# Designing a minibinder for a Myxococcia 4VR domain

The target is a 4-vinyl reductase 4VR domain-containing protein from Myxococcia.

Target sequence: MYYPSDRKSLTARIQAPFVLAEIRALRSSIFKKTQEVQTALAIADKIEQSYDLNRADLFIPANDTWCAILEPFAMTVLTGTLRRIGYEIFPQYMSILGIPPANVRAAIDLKNGADLVRFICGAYSECVIGSDAGLLSPEVVGATVTVTDTTIIPCQLQMGVFLGAGKLTGLYRDNVLVEKRCRAKGDSACSYEFVF

Starting binder: VSEDERRALEDFLEAARGLIDDPEALRYYLRAARRLAEAYLRSGGSGLDAERRRIARESDEEGRIELNFAYQDVKDVLEAEARRR

Backbone model:
């Protein structure tokens, strides 16, 4: 699993409600309170005390917030924890925006799974800014959409975000997604292939 | 299937009993993880994938969610063991 290793040199800033979505996703996780989870929750509590995370116009240092919350999971073998957290992020973010689950497809004008994938990719660029933020770059190749990921988000958590959004909207199921490339294996980017 | 893979999966299944706080989610997860591990030990990766599809057909939406997490964790255990070789 790709995990950003040099947090302290990262200069990207992240939208405060996106950090709130991560915090709520962590709290909604049904994992037993392992040492990693307990450490992450303690970090999340401090961040929530330090910032008004409901302010959509507030961008905060990603290294000291988003990345800090995930740091306890850097050495985990069972990446299902990160994927479970990711599964909850899109629903939590929609909730923070005041969009009920039944209304999500209409509220953001989603016609199909490819629209949802493109929406998530665009939302990243709006929520995480800076020269080192990276990109989620969608490309249509025949009947498939391939996403190239150079972002600060761990790839199992990122795949969780796409799959949780698919579940919430009903636009695709977990079996459409395959990871093709991974930075942890020496590739220049992670890549996710959606076959609709 | 090697003895090292068997030991790794058995250790995982024991540890997984303490992984999830929600008893209903834990029950779905453990049933899936156990069946997937047993299928791998009998028939390798093709057995694992066939059993995943079988469990999915038997399951409601919540069961399929836990299946997907269990499938990923079983694969992670096997990948970690393969890297030790």
């Amino acid at each position: 699993m790709y995990y950003p290793s040099d947090r302290k040199s990262l200069t990207a800033r992240i939208q405060a409600p996106f950090v709130l979505a991560e915090i709520r996703a962590l709290r909604s996780s049904i994992f037993k309170k392992t040492q990693e989870v307990q450490t992450a929750l303690a970090i999340a509590d401090k961040i929530e005390q330090s910032y008004d995370l409901n302010r959509a116009d507030l961008f905060i240092p990603a290294n000291d917030t988003w990345c800090a919350i995930l740091e306890p999971f850097a050495m985990t073998v069972l990446t299902g924890t990160l994927r479970r957290i990711g599964y909850e992020i899109f629903p939590q973010y929609m909730s923070i925006l005041g969009i009920p689950p039944a209304n999500v497809r209409a509220a953001i004008d989603l016609k199909n799974g490819a629209d949802l994938v493109r929406f998530i990719c665009g939302a990243y660029s709006e929520c995480v800014i800076g020269s080192d933020a990276g990109l989620l770059s969608p490309e249509v190749v025949g009947a498939t959409v391939t996403v190239t990921d150079t972002t600060i988000i761990p790839c199992q958590l990122q795949m969780g975000v796409f799959l949780g959004a698919g579940k919430l909207t009903g636009l695709y199921r977990d079996n459409v997604l395959v990871e093709k490339r991974c930075r942890a294996k020496g590739d220049s980017a992670c890549s996710y292939e959606f076959v609709f | 299937v090697s003895e090292d893979e068997r030991r790794a999966l058995e250790d995982f299944l024991e540890a997984a009993r303490g992984l999830i706080d929600d008893p209903e989610a834990l029950r779905y997860y453990l049933r899936a993880a156990r069946r997937l591990a047993e299928a791998y030990l009998r028939s390798g990766g093709s057995g694992l994938d066939a059993e995943r599809r079988r469990i999915a057909r038997e399951s409601d939406e919540e069961g399929r969610i836990e299946l997907n997490f269990a499938y990923q964790d079983v694969k992670d255990v096997l990948e970690a063991e393969a890297r030790r070789r």

All structures and binding effects here are computational predictions, with no experimental measurements behind them.

## 1. V77P

Problem: The starting binder is the first working design. Its V77, in helix 4, grazes target L78. Is V77P predicted to bind better, worse or the same?

Solution: Worse. The variant has no reliable modelled pose. Proline lacks a backbone NH and may distort the helix that supplies most of the interface.

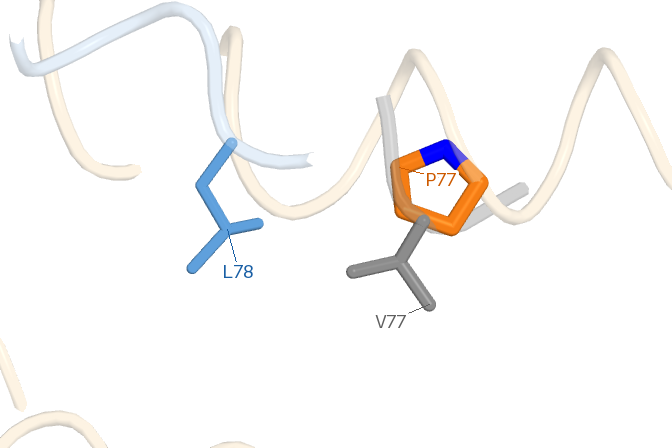
V77P near target L78, with the variant laid onto the earlier pose: old side chain gray, new one orange, target residues blue. Here and below, any dashes link polar atoms that lie close in one sampled model; only those that persist from model to model count as bonds in the text.

## 2. E66K

Problem: Binder E66, in helix 4, forms a salt bridge with target R84. Does E66K make the modelled binder less sticky?

Solution: Yes, less sticky, and its placement becomes uncertain. Reversing the charge probably turns attraction to R84 into repulsion.

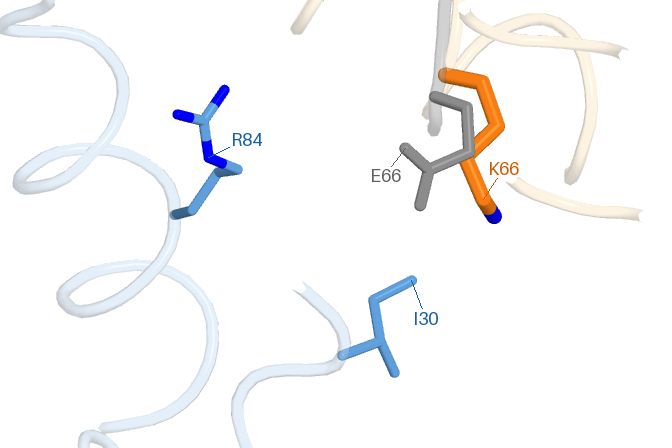
E66K with target I30 and R84.

## 3. Q72F

Problem: Binder Q72, in helix 4, lies against target R83 and hydrogen-bonds to it. Does Q72F improve predicted binding?

Solution: It appears not; little changes, and Q72 stays. The ring rests on target R83 and L163, while binder I20 reaches R84 and binder D73 pairs with R83. These gains may just offset the lost hydrogen bond.

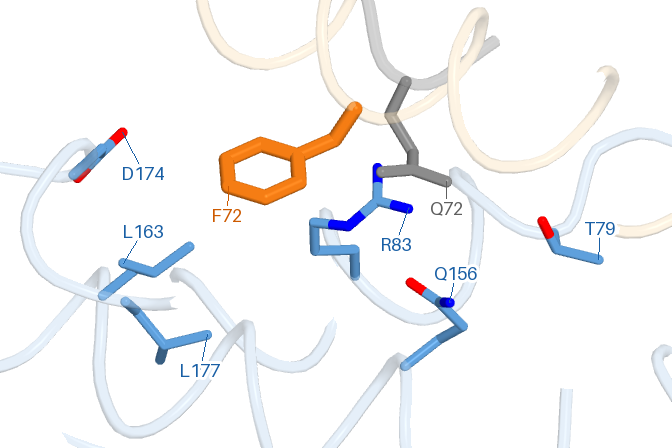
Q72F with target T79, R83, Q156 and L163.

## 4. F69I

Problem: Binder F69, in helix 4, nestles against target R83, R84 and Y87. What is the predicted binding consequence of F69I?

Solution: Greatly enhanced binding, making this the working design. I69 keeps R83 and R84 but trades Y87 for G80. Binder I20 reaches target R84, E62 pairs with K167, and D73 hydrogen-bonds to the T79 backbone, while the L19–F31 contact and Q72–R83 hydrogen bond disappear. A smaller hydrophobic side chain may let this version settle differently, though the contacts do not explain so large a gain.

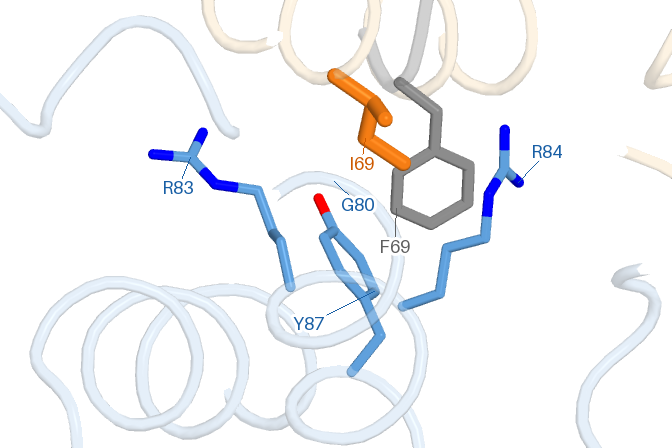
F69I with target G80, R83, R84 and Y87.

## 5. V77A

Problem: Binder V77 now brushes target V77 and L78. Going by predicted binding, would you regret ordering V77A?

Solution: Probably; binding gets much worse, and no dependable pose emerges. Such light contacts hardly explain this. Since proline also does poorly, valine may help hold the binder's own helices in place.

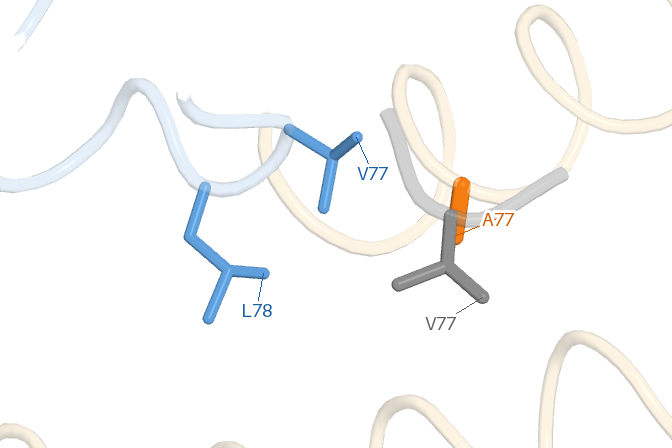
Binder V77A with target V77 and L78.

## 6. I20G

Problem: Binder I20, in a loop, sits against target I30 and R84. In which direction does I20G push predicted binding?

Solution: Sharply downward. G20 only skims target K33. Binder L19 and D21 lose their backbone hydrogen bonds to target K32 and I30, and D22 leaves I30. New contacts from binder L19 to F31, and L26 to I30 and F31, do not compensate. Glycine probably removes a hydrophobic anchor and loosens the loop.

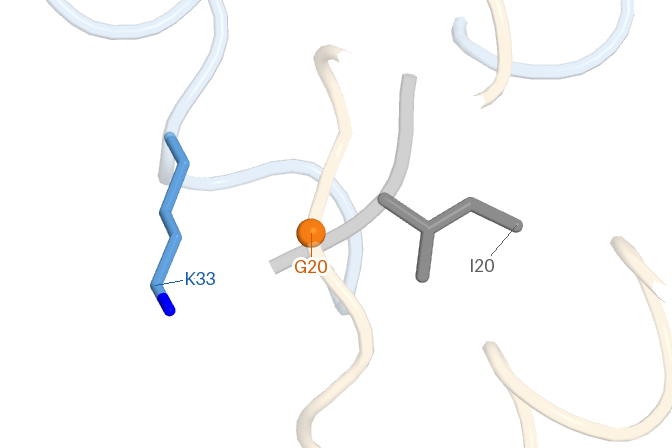
I20G near target K33, with the old binder laid onto the new pose.

## 7. F12L, L19G and I69F

Problem: Binder F12 (helix 1) and L19 (loop) both touch target L78, and L19 bonds backbone to backbone with K32. Binder I69 meets G80, R83 and R84. With F12L, L19G and I69F together, is predicted binding better, worse or the same?

Solution: Far worse, with no trustworthy pose. Shrinking both side chains beside L78 may weaken that hydrophobic patch, but no single mutation can be blamed.

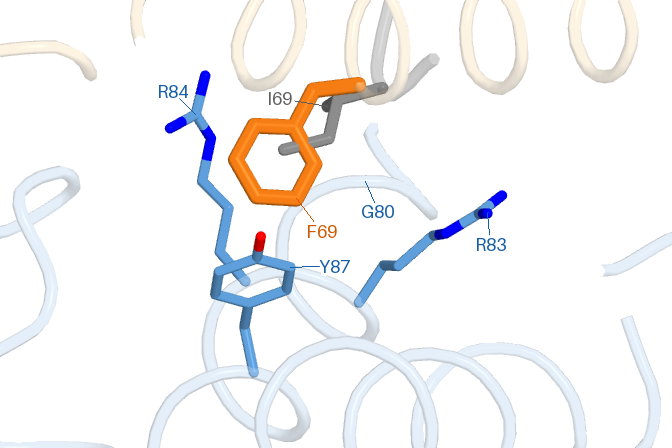
I69F with target G80, R83, R84 and Y87.

## 8. E61R

Problem: Binder E61, in helix 4, lightly touches target K167 and R173. Is the E61R variant expected to be less sticky?

Solution: Yes, less sticky. R61 leans on K167, and binder E79 gains a salt bridge with target K185. Placing a positive charge beside two others probably costs more than these contacts return.

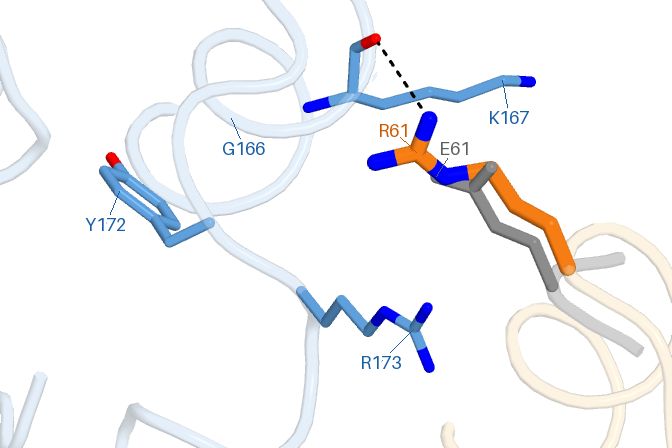
E61R with target G166, K167, Y172 and R173.

## 9. A80R

Problem: Binder A80, in helix 4, rests against target V77. Does A80R improve modelled binding?

Solution: It appears not; binding worsens greatly. R80 keeps that contact and hydrogen-bonds to the backbone of target T76, while binder E79 pairs with K185. The contacts do not explain the drop, though a long, charged side chain may fit poorly here.

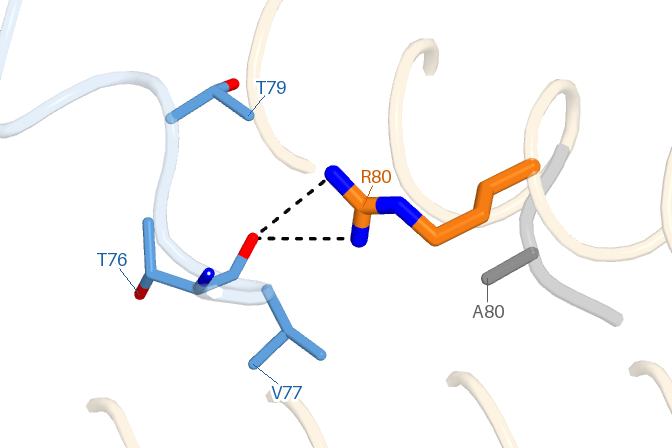
A80R with target T76, V77 and T79.

## 10. E79L

Problem: Binder E79, in helix 4, makes glancing contact with target K185. How would you summarise the predicted effect of E79L?

Solution: Reduced binding. L79 finds no lasting partner on the target. Even a loose attraction between glutamate and lysine may be worth keeping.

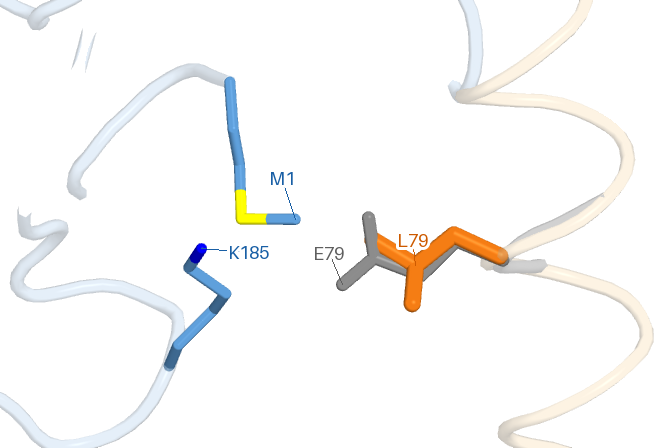
E79L with target M1 and K185.

## 11. L19E

Problem: Binder L19 touches target L78, and its backbone hydrogen-bonds to that of K32. Do the predictions suggest you would regret ordering L19E?

Solution: Yes; binding falls steeply. E19 merely brushes target F31, K32 and K33. Binder A25 picks up F31, but I20 leaves I30 and R84, and D21 loses its backbone bond to I30. A charge beside hydrophobic L78 probably displaces the loop.

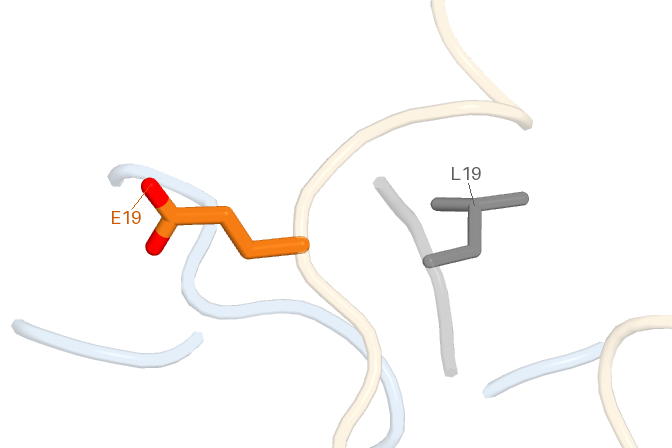
L19E, with the old binder laid onto the new pose and no target residue near enough to draw.

## 12. F12Y, N68D and I69F

Problem: Binder F12 contacts target L78, N68 (helix 4) grazes R83 and D174, and I69 meets G80, R83 and R84. Which way do F12Y, N68D and I69F together move predicted binding?

Solution: Upward, and all three enter the working design. Y12 keeps L78, D68 forms a salt bridge with R83, and F69 lies against R83, R84 and Y87 again. Binder E61 and Q72 also settle against target K167 and R83, respectively. The salt bridge plausibly helps, but no mutation is isolated. Phenylalanine's return suggests that the preferred residue at 69 depends on its neighbours.

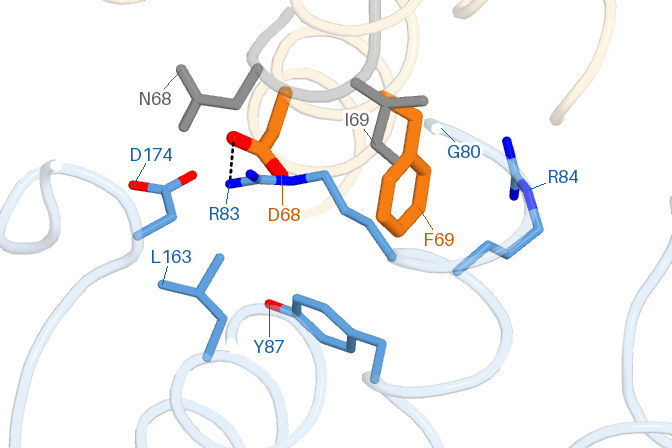
I69F and N68D with target R83, R84, Y87 and D174.

## 13. F69Q

Problem: The restored binder F69 contacts target R83, R84 and Y87. Is F69Q predicted to be better, worse or the same?

Solution: Worse. Q69 touches only G80 and R84. Binder I65 gains R84 and D68 hydrogen-bonds to Y87, but D22 leaves I30 and E61 leaves K167. This site seems to prefer a hydrophobic group, such as isoleucine or phenylalanine, against the arginines' carbon chains.

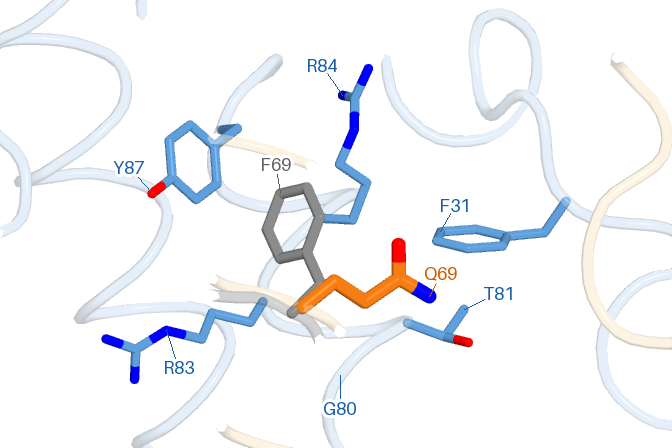
F69Q with target G80, R83, R84 and Y87.

## 14. I65D

Problem: Binder I65, in helix 4, lies against target Y87 and K167. Does I65D make the modelled binder less sticky?

Solution: No, it becomes stickier, and D65 joins the working design. It forms salt bridges with target K167 and R173. Binder R52 pairs with D174, R64 meets R173, and D68 hydrogen-bonds to Y87, although E61 leaves K167. A short polar side chain likely suits these basic groups better than isoleucine does.

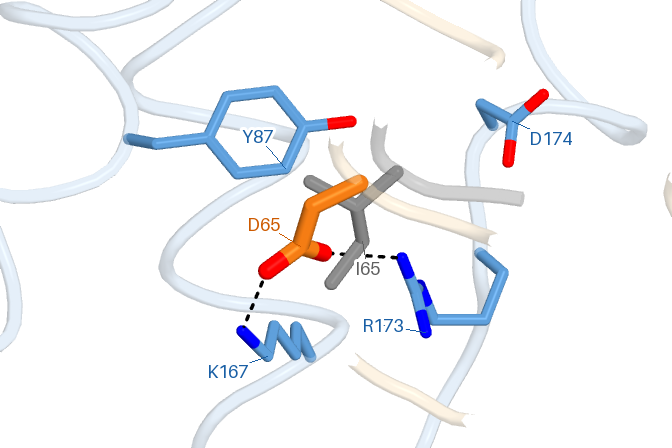
I65D with target Y87, K167, R173 and D174.

## 15. D73I

Problem: Binder D73, in helix 4, touches target L78 and hydrogen-bonds to the G80 backbone. Is the binder predicted to improve with D73I?

Solution: It appears not; binding is much worse and the pose is uncertain. Isoleucine cannot accept that hydrogen bond, which may leave a buried backbone NH unpartnered.

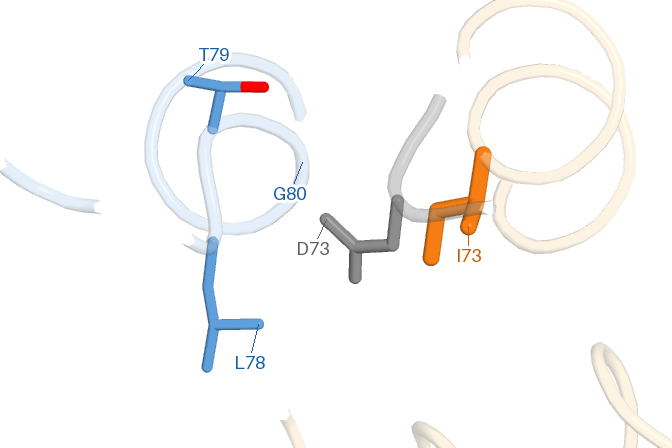
D73I with target L78, T79 and G80.

## 16. I20M, D21Q and D65Y

Problem: Binder I20 contacts target I30, while its loop neighbour D21 bonds to the I30 backbone and touches K32. Binder D65 pairs with K167 and R173. What is the computed binding consequence of combining I20M, D21Q and D65Y?

Solution: Greatly reduced binding. M20 and Q21 keep the loop contacts and add target F31, with M20 also reaching R84. Y65 rests on Y87 without either salt bridge. Binder R52 and R64 both lose D174, and R64 leaves R173. Disruption of this polar network is a plausible cause, but the mutations are not separated.

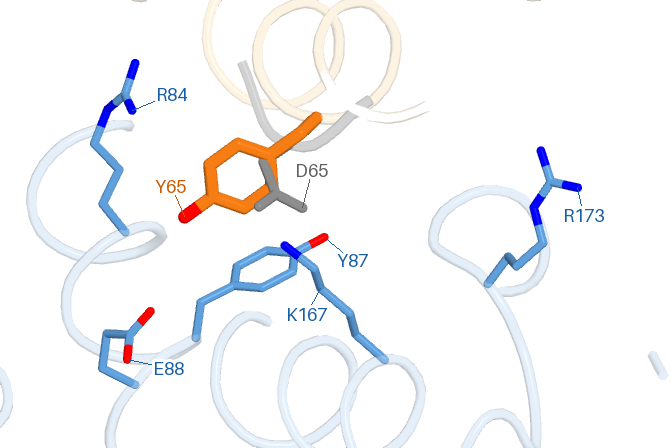
D65Y with target R84, Y87, K167 and R173.

## 17. D65S

Problem: Binder D65 makes salt bridges with target K167 and R173. Judging by predicted binding, would you regret ordering D65S?

Solution: Not really; binding is about the same, and the working design keeps D65. S65 hydrogen-bonds to both partners, suggesting that a small hydrogen-bond acceptor is enough without the charge.

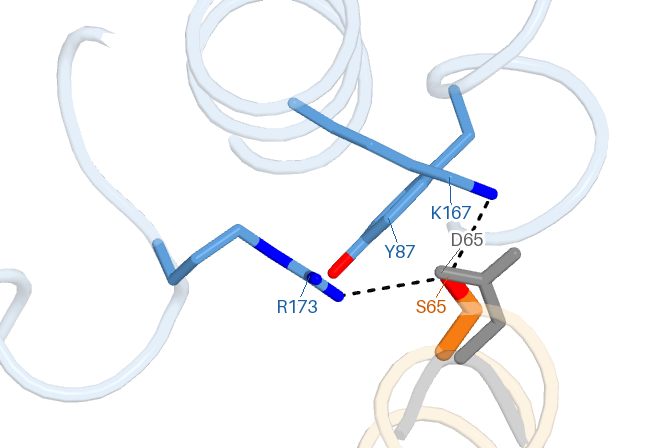
D65S with target Y87, K167 and R173.

## 18. R52Y, Q72S and E79D

Problem: Binder R52, in helix 3, pairs with target D174, Q72 leans on R83, and E79 pairs with K185. In which direction do R52Y, Q72S and E79D push predicted binding?

Solution: Steeply downward, so none is kept. Y52 trades the salt bridge for contact with target V176. S72 keeps R83 and hydrogen-bonds to T79 and Q156, while D79 retains K185. Despite other new contacts and less like-charge crowding between binder D68 and target D174, binder D21 loses its backbone bond to I30 and D22 leaves that residue. The lost salt bridge and loop contacts may matter, but no one mutation can be singled out.

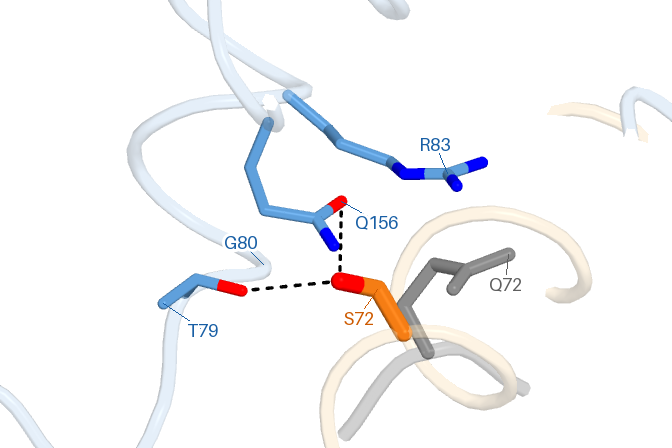
Q72S with target T79, G80, R83 and Q156.

## What this target wants from a binder

The best design is variant 14: VSEDERRALEDYLEAARGLIDDPEALRYYLRAARRLAEAYLRSGGSGLDAERRRIARESDEEGRDELDFAYQDVKDVLEAEARRR

It differs from the start by F12Y, I65D and N68D. It is predicted to bind far better, with a confidently modelled interface.

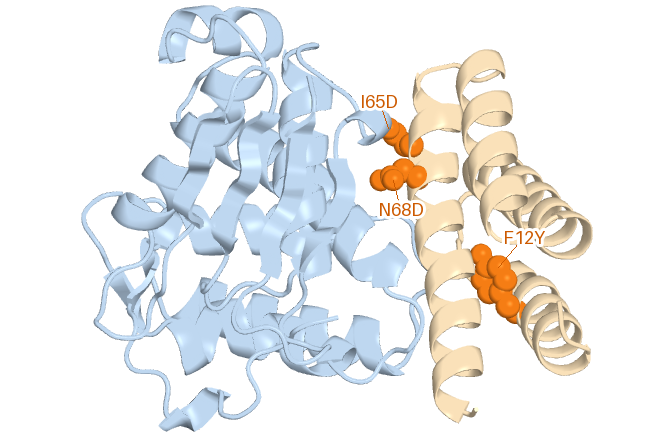
The final complex, with the target pale blue, the binder pale orange and side chains that differ from the start as orange spheres.

The predictions favor an interface carried by helix 4 and the loop at binder positions 19–22. In the loop, they favor hydrophobic L19 and I20, which appear to support backbone pairing with target I30 and K32. Binder position 12 stays aromatic against target L78.

Along helix 4, they favor a hydrophobic residue at 69 against target R83 and R84, and aspartate at 73 for the G80 backbone. Acidic E61, E66 and E79 suit target R173, R84 and K185, respectively. Position 65 takes a small polar residue, aspartate or serine, facing K167 and R173, while 72 tolerates glutamine or phenylalanine. The best design also uses D68 against target R83, D76 against T79, and R52 and R64 against D174, though their individual contributions are untested.

The predictions disfavor positive charges at binder 61 and 66, glutamate at 19, glycine at 20, glutamine at 69, and hydrophobic replacements at 73 and 79. They also favor leaving binder V77 and A80 alone, modest as their contacts look.